Shaping a nanobody around a glutamate on YdaF

A glutamate sits on a helix of YdaF, a putative bacterial ribosomal N-acetyltransferase, with the CDR2 loop of a designed nanobody wrapped around it. Every structure and outcome here is computed, by comparing modelled interfaces, and none is measured.

The target: MEIDTDIRLNSKRCSLRYIEESDIPYIFSASRYEGFTDGMLWSPPESEMQLVEPFKNNVKAWREGKGYCFTIETIEKADFLGRITIRKTDALGVWDIGFWIHPEHQGNGYMSEAVQLIIEFGFTQLKANAIQACYALWNKASQSVLRNNGFEFVKYLPEGFLKNGKWVEENLVELIAKKWLENTEQVQAMDAKRPHQWCKC

The starting nanobody: EVQLVESGGGLVQAGGSLRLSCAASGSIPRFMGRGWYRQAPGKQRVVVASILRLSATLYSNSVKGRFTISRDNAKNTVYLQMNSLKPEDTAVYYCWLEDVDGEEYWGQGTQVTVSS

Numbering runs sequentially along each chain, without an antibody scheme. The glutamate is the target's E120, and it accepts hydrogen bonds from the CDR2 backbone. Further along that loop, the nanobody pairs backbone to backbone with a target strand at R8 and N10, while CDR1 and R53 reach the helix bearing the target's W180, L181 and E185. All substitutions are in the nanobody. Each mutant is built on, and compared with, the baseline, meaning the best design so far.

What happens with L52Y and L54F? In CDR2, L52 rests against the target's E120, while L54 touches E120, W180 and T184 and bonds to E120 through its backbone. Prediction: the mutant binds far worse, with no reliable placement on the target. The rings may crowd the loop, though neither can be blamed individually.

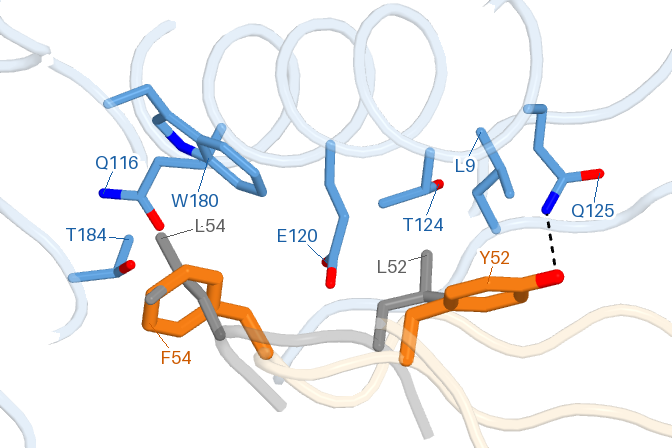
L52Y and L54F near the target's E120, T124 and W180, with old side chains gray, new ones orange and target residues blue. These views use one predicted model apiece and draw its polar contacts as dashes; some don't hold up in repeat predictions, and the text doesn't count them.

What does L52R do, putting a positive charge where leucine meets E120? Prediction: it is very damaging, and the model cannot settle on a complex. Arginine can pair with glutamate, but this spot may suit a compact nonpolar group lying along the glutamate's carbons.

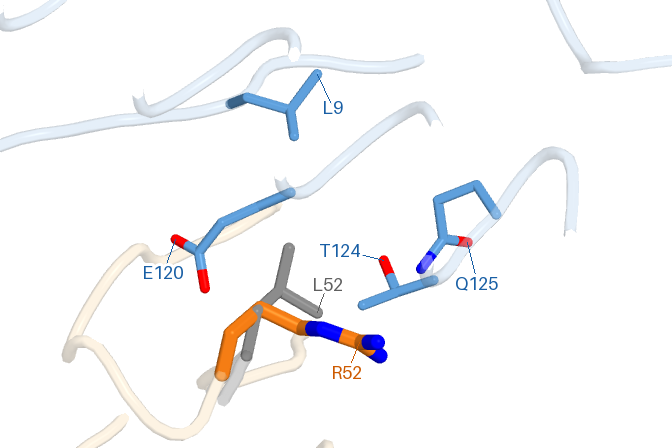
L52R overlaid on the baseline pose, beside the target's E120, T124 and Q125.

How does the neutral L52Q fare at that same E120 contact? Prediction: binding is much worse. Q52 still touches E120 and adds hydrogen bonds to the target's T124 and Q125, but the nanobody's R53 and A56 lose their backbone bonds to E120. The new bonds seem to come at the expense of the loop's fit.

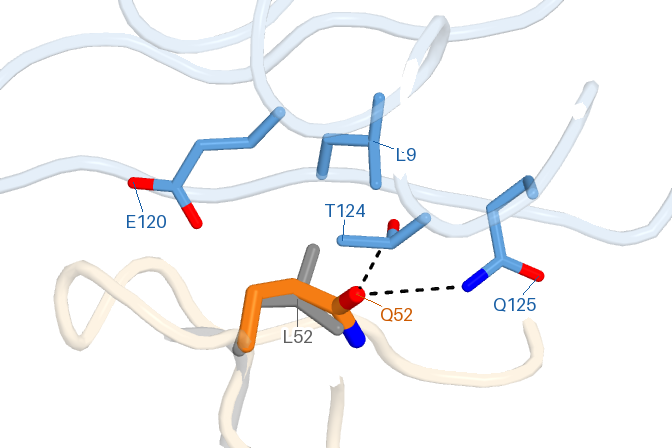
L52Q with the target's L9, E120, T124 and Q125.

What about L52P, Y59Q and V100E together? L52 contacts E120, the Y59 backbone pairs with the target's R8, and V100 in CDR3 touches its L181. Prediction: the combination hurts badly, leaving the binding mode uncertain. Proline could distort CDR2, and glutamate is an awkward neighbor for leucine, but these effects cannot be separated.

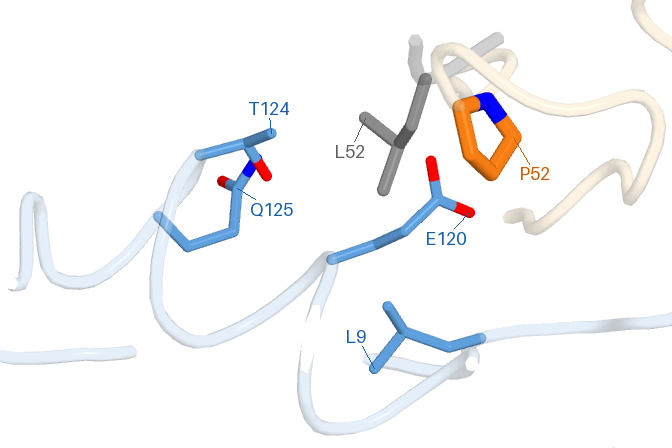
L52P superimposed on the baseline pose, near the target's E120 and T124.

How does T57I affect a CDR2 residue whose backbone pairs with the target's N10? Prediction: the mutant binds better, and it becomes the baseline. I57 keeps the pairing and reaches the target's C199, probably helped by trading a hydroxyl for a nonpolar group. The nanobody also shifts, so that R53 bonds to Q188, A56 leans on E120 and Y59 meets C201.

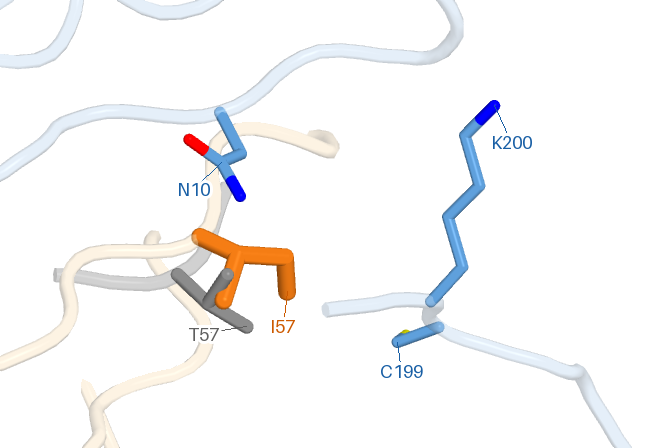
T57I beside the target's N10, C199 and K200.

What follows from F31Q and A56I? F31 in CDR1 lies against the target's Q188 and A56 against E120, each also bonding through its backbone. Prediction: much worse binding, without a trustworthy pose. Isoleucine may be too bulky next to E120, although the change at 31 could contribute.

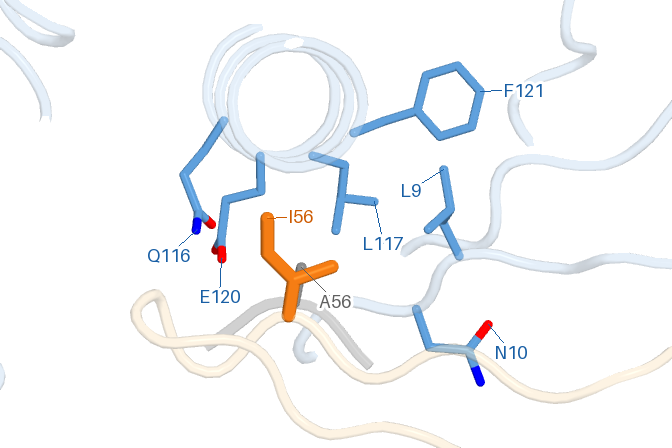
A56I drawn on the baseline pose, among the target's Q116, L117 and E120.

And I57L with L58F? I57 pairs with N10 and touches C199, while neighboring L58 contacts the target's L9 and Q125. Prediction: the pair is highly damaging, and no dependable complex emerges. A ring may fit poorly between strand and helix, but this mutant alone cannot establish that.

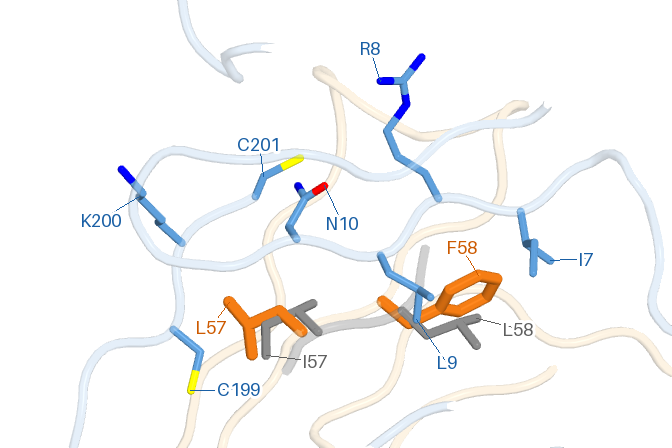
I57L and L58F overlaid on the baseline pose, by the target's L9, N10 and C199.

How do L52R and L54F behave together? L52 lies on E120, and L54 now touches E120, T184 and V187. Prediction: they hurt severely, leaving the nanobody's position unresolved. L52R did as much alone on the starting design, so this says little about phenylalanine.

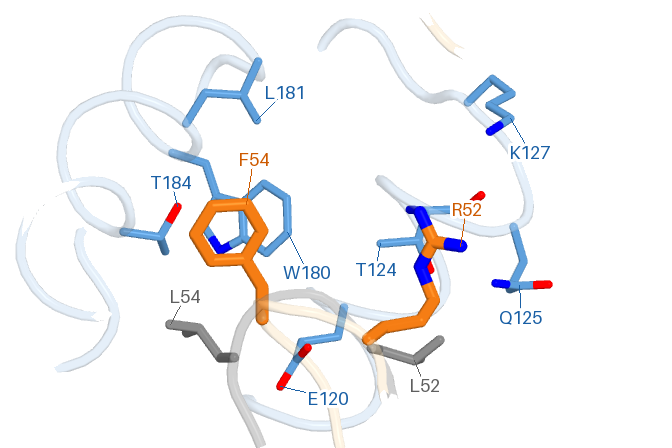
L52R and L54F placed on the baseline pose, near the target's E120, W180 and T184.

What if L54G is combined with I57L? L54 contacts E120, T184 and V187, and I57 contacts N10 and C199. Prediction: the combination is advantageous, and both substitutions carry forward. The G54 backbone bonds to the target's Q116 as well as E120. L57 keeps the N10 pairing but leaves C199, and the nanobody's N73 comes away from A192. Glycine's flexibility may help the loop aim its backbone, though the credit is shared.

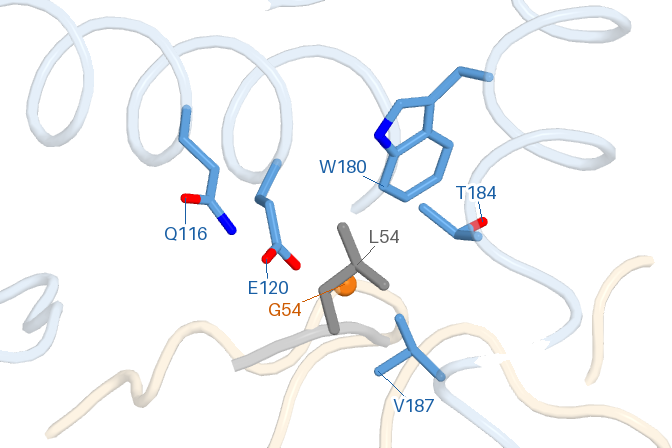
L54G with the target's Q116, E120, W180 and T184.

What does L52N do to the leucine's contact with E120? Prediction: this mutant binds far worse and cannot be docked with confidence. Asparagine is close to leucine in size, which suggests that nonpolar character matters here.

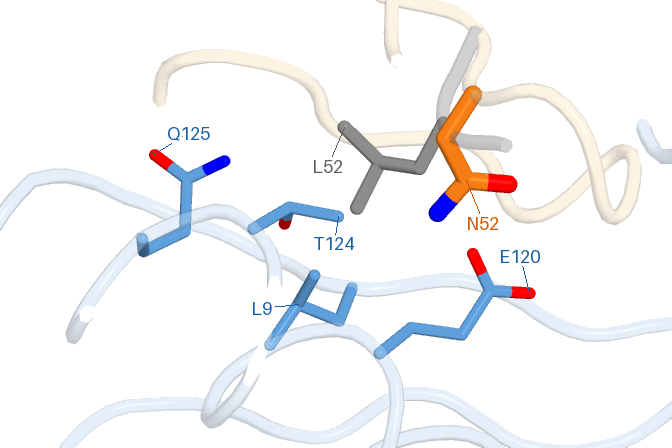
L52N superimposed on the baseline pose, beside the target's E120, T124 and Q125.

What comes of L52N, G54V and Y59E? L52 touches E120, the G54 backbone bonds to Q116 and E120, and the Y59 backbone pairs with R8. Prediction: a large loss in binding, with the pose in doubt. L52N could account for that by itself, masking the other two.

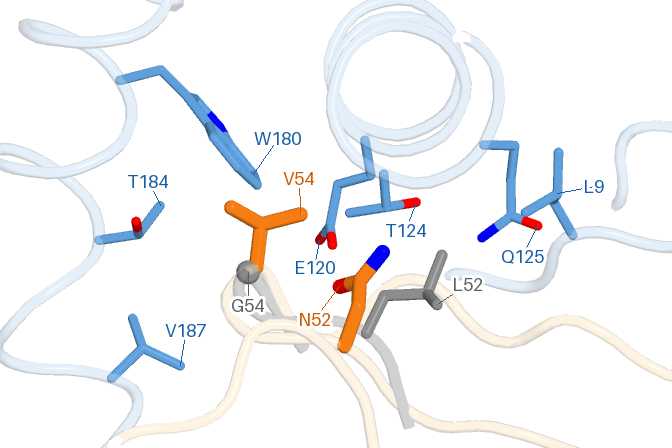
L52N and G54V drawn on the baseline pose, near the target's E120, T124 and T184.

How do R30Q, F31W and G54F fare? In CDR1, R30 forms a salt bridge with the target's E185 and F31 meets Q188, while G54 bonds to Q116 and E120. Prediction: the set is very damaging, and the model finds no convincing arrangement. The missing charge or either larger ring could be responsible.

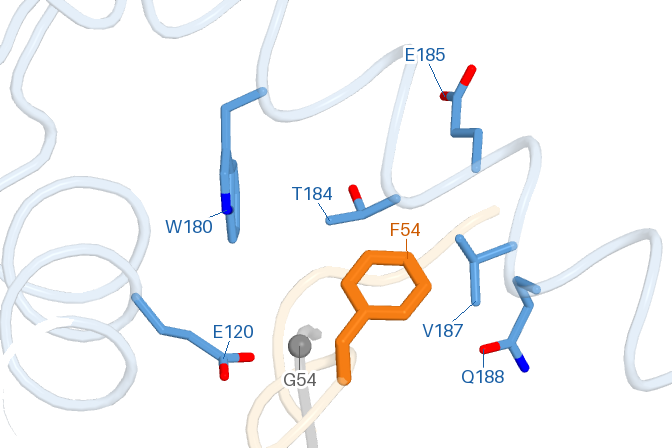
G54F with the target's E120, W180, T184 and V187.

What about F31I, S55G and E103D? F31 lies on Q188, the S55 backbone in CDR2 bonds to E120, and E103 in CDR3 has no lasting target contact. Prediction: the mutant binds better, so all three enter the baseline. I31 and G55 keep the backbone bonds, D103 stays clear of the target, and both residue 31 and R53 stop packing against Q188. The contacts do not explain the gain, though another glycine might ease the turn around E120.

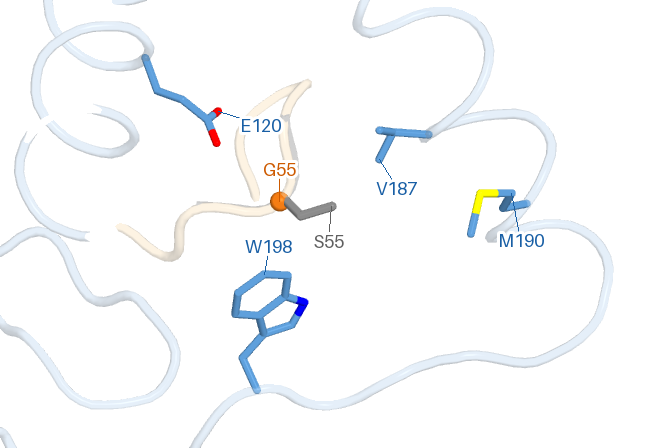
S55G among the target's E120, V187, M190 and W198.

What is the effect of L52Y with G55W? L52 now rests on both E120 and T124, and G55 offers E120 its backbone. Prediction: binding is much worse, and no clear pose is found. Two big rings may be more than this turn can hold.

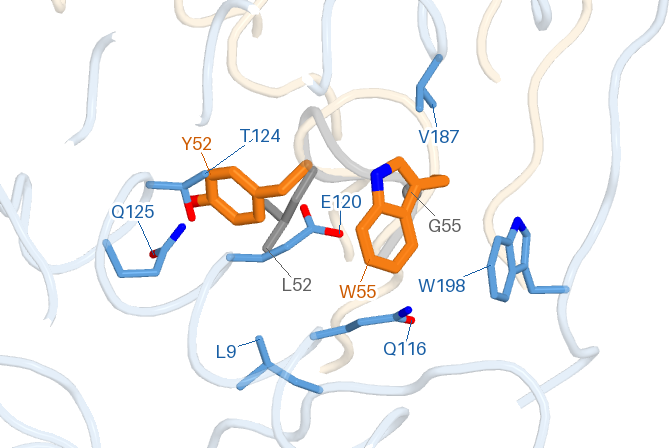
L52Y and G55W overlaid on the baseline pose, near the target's E120, T124 and W198.

And L52Y with Y59K, where L52 touches E120 and T124 and Y59 pairs with R8? Prediction: these substitutions hurt greatly. Yet Y52 keeps the leucine's contacts and bonds to Q125, while K59 keeps the pairing and reaches C201. The nanobody's R53 also gains contact with Q188, and its N61 with D6 and R8. These contacts leave the loss unexplained, though it matches every other mutant that replaces L52.

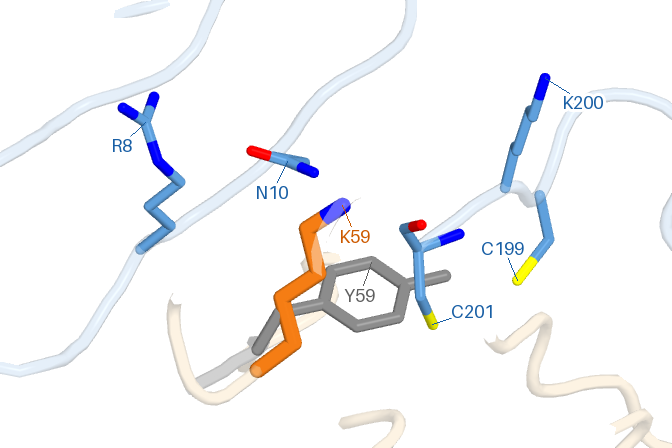
Y59K beside the target's R8, N10 and C201.

How do G33T and R53F compare with the baseline? G33 in CDR1 has no persistent contact, whereas R53 lies across W180, L181 and T184, bonds to the latter two and forms a salt bridge with E185. Prediction: the pair is tolerated, with binding about unchanged, and the baseline stays. F53 covers the same patch and E185, and its backbone bonds to Q188. T33 grazes T124 and Q125, while the nanobody's M32 leaves W180. Packing may make up for the arginine's lost polar bonds.

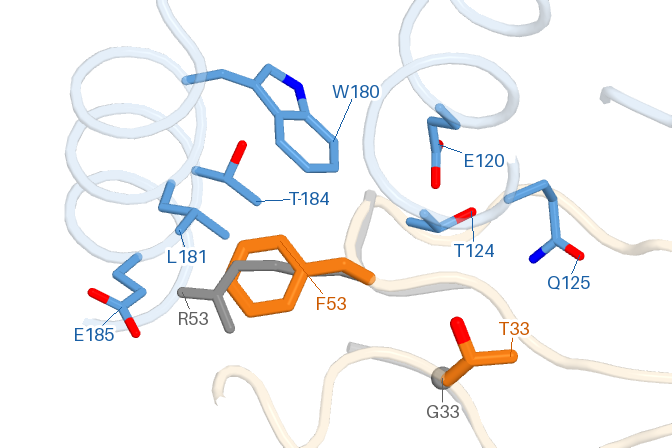
G33T and R53F with the target's T124, W180, L181 and E185.

What does A56L do, where alanine both touches E120 and bonds to it through the backbone? Prediction: it binds far worse. L56 contacts Q116, L117 and E120 but loses the backbone bond, and M32 loses L181. As with the isoleucine tried here, extra bulk may push the loop out of place.

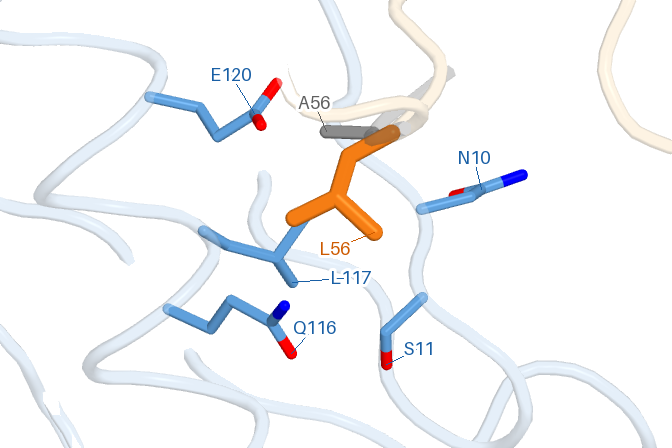
A56L near the target's Q116, L117 and E120.

What happens with L57M and V100G? L57 pairs with N10, and V100 only brushes L181. Prediction: together they are very damaging. M57 keeps the pairing and G100 makes no lasting contact. The nanobody shifts, with M32 leaving T124, L58 leaving Q125 and N61 losing a backbone bond to D6. That movement may be the cost, and either substitution could cause it.

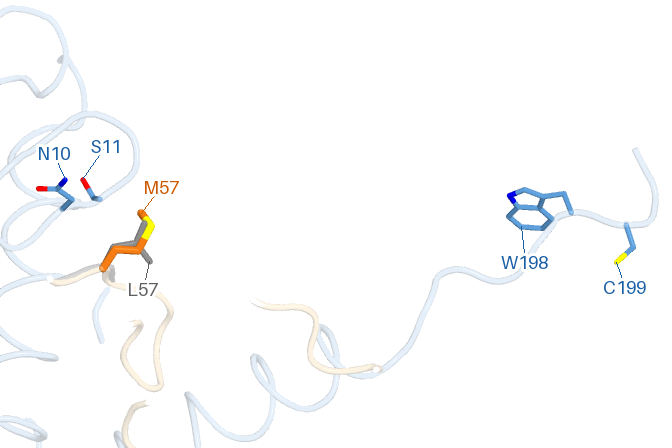
L57M beside the target's N10, W198 and C199.

The best design overall carries F31I, L54G, S55G, T57L and E103D. It is predicted to bind far better than the start, with a confidently modelled interface.

Its sequence: EVQLVESGGGLVQAGGSLRLSCAASGSIPRIMGRGWYRQAPGKQRVVVASILRGGALLYSNSVKGRFTISRDNAKNTVYLQMNSLKPEDTAVYYCWLEDVDGDEYWGQGTQVTVSS

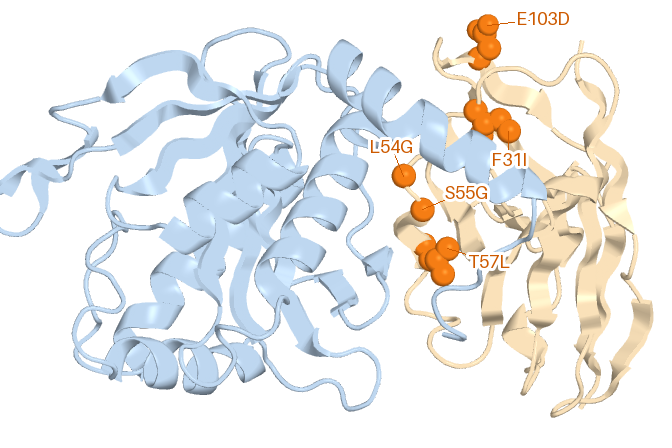
The final complex, target in pale blue and nanobody in pale orange, with side chains that differ from the start as orange spheres.

The predictions favor a compact CDR2 turn that presents its backbone to the target's E120: leucine at 52, glycines at 54 and 55, and alanine at 56. Beside it, the backbones of nanobody residues 57 and 59 pair with the target's N10 and R8, with isoleucine or leucine at 57 in the improved designs and L58 against Q125. The target's W180 and L181 patch takes M32 and a large side chain at 53, either arginine or, in the one mutant tested, phenylalanine alongside G33T.

Around this core, the final model has salt bridges from the nanobody's R30 and R53 to E185, from R71 to D191 and from E98 to K127, none tested in isolation. The predictions disfavor replacing L52, especially with a polar or charged residue, and enlarging residues 54 to 56. Extra side-chain contacts appear to be a poor trade when they cost the backbone its bonds to E120.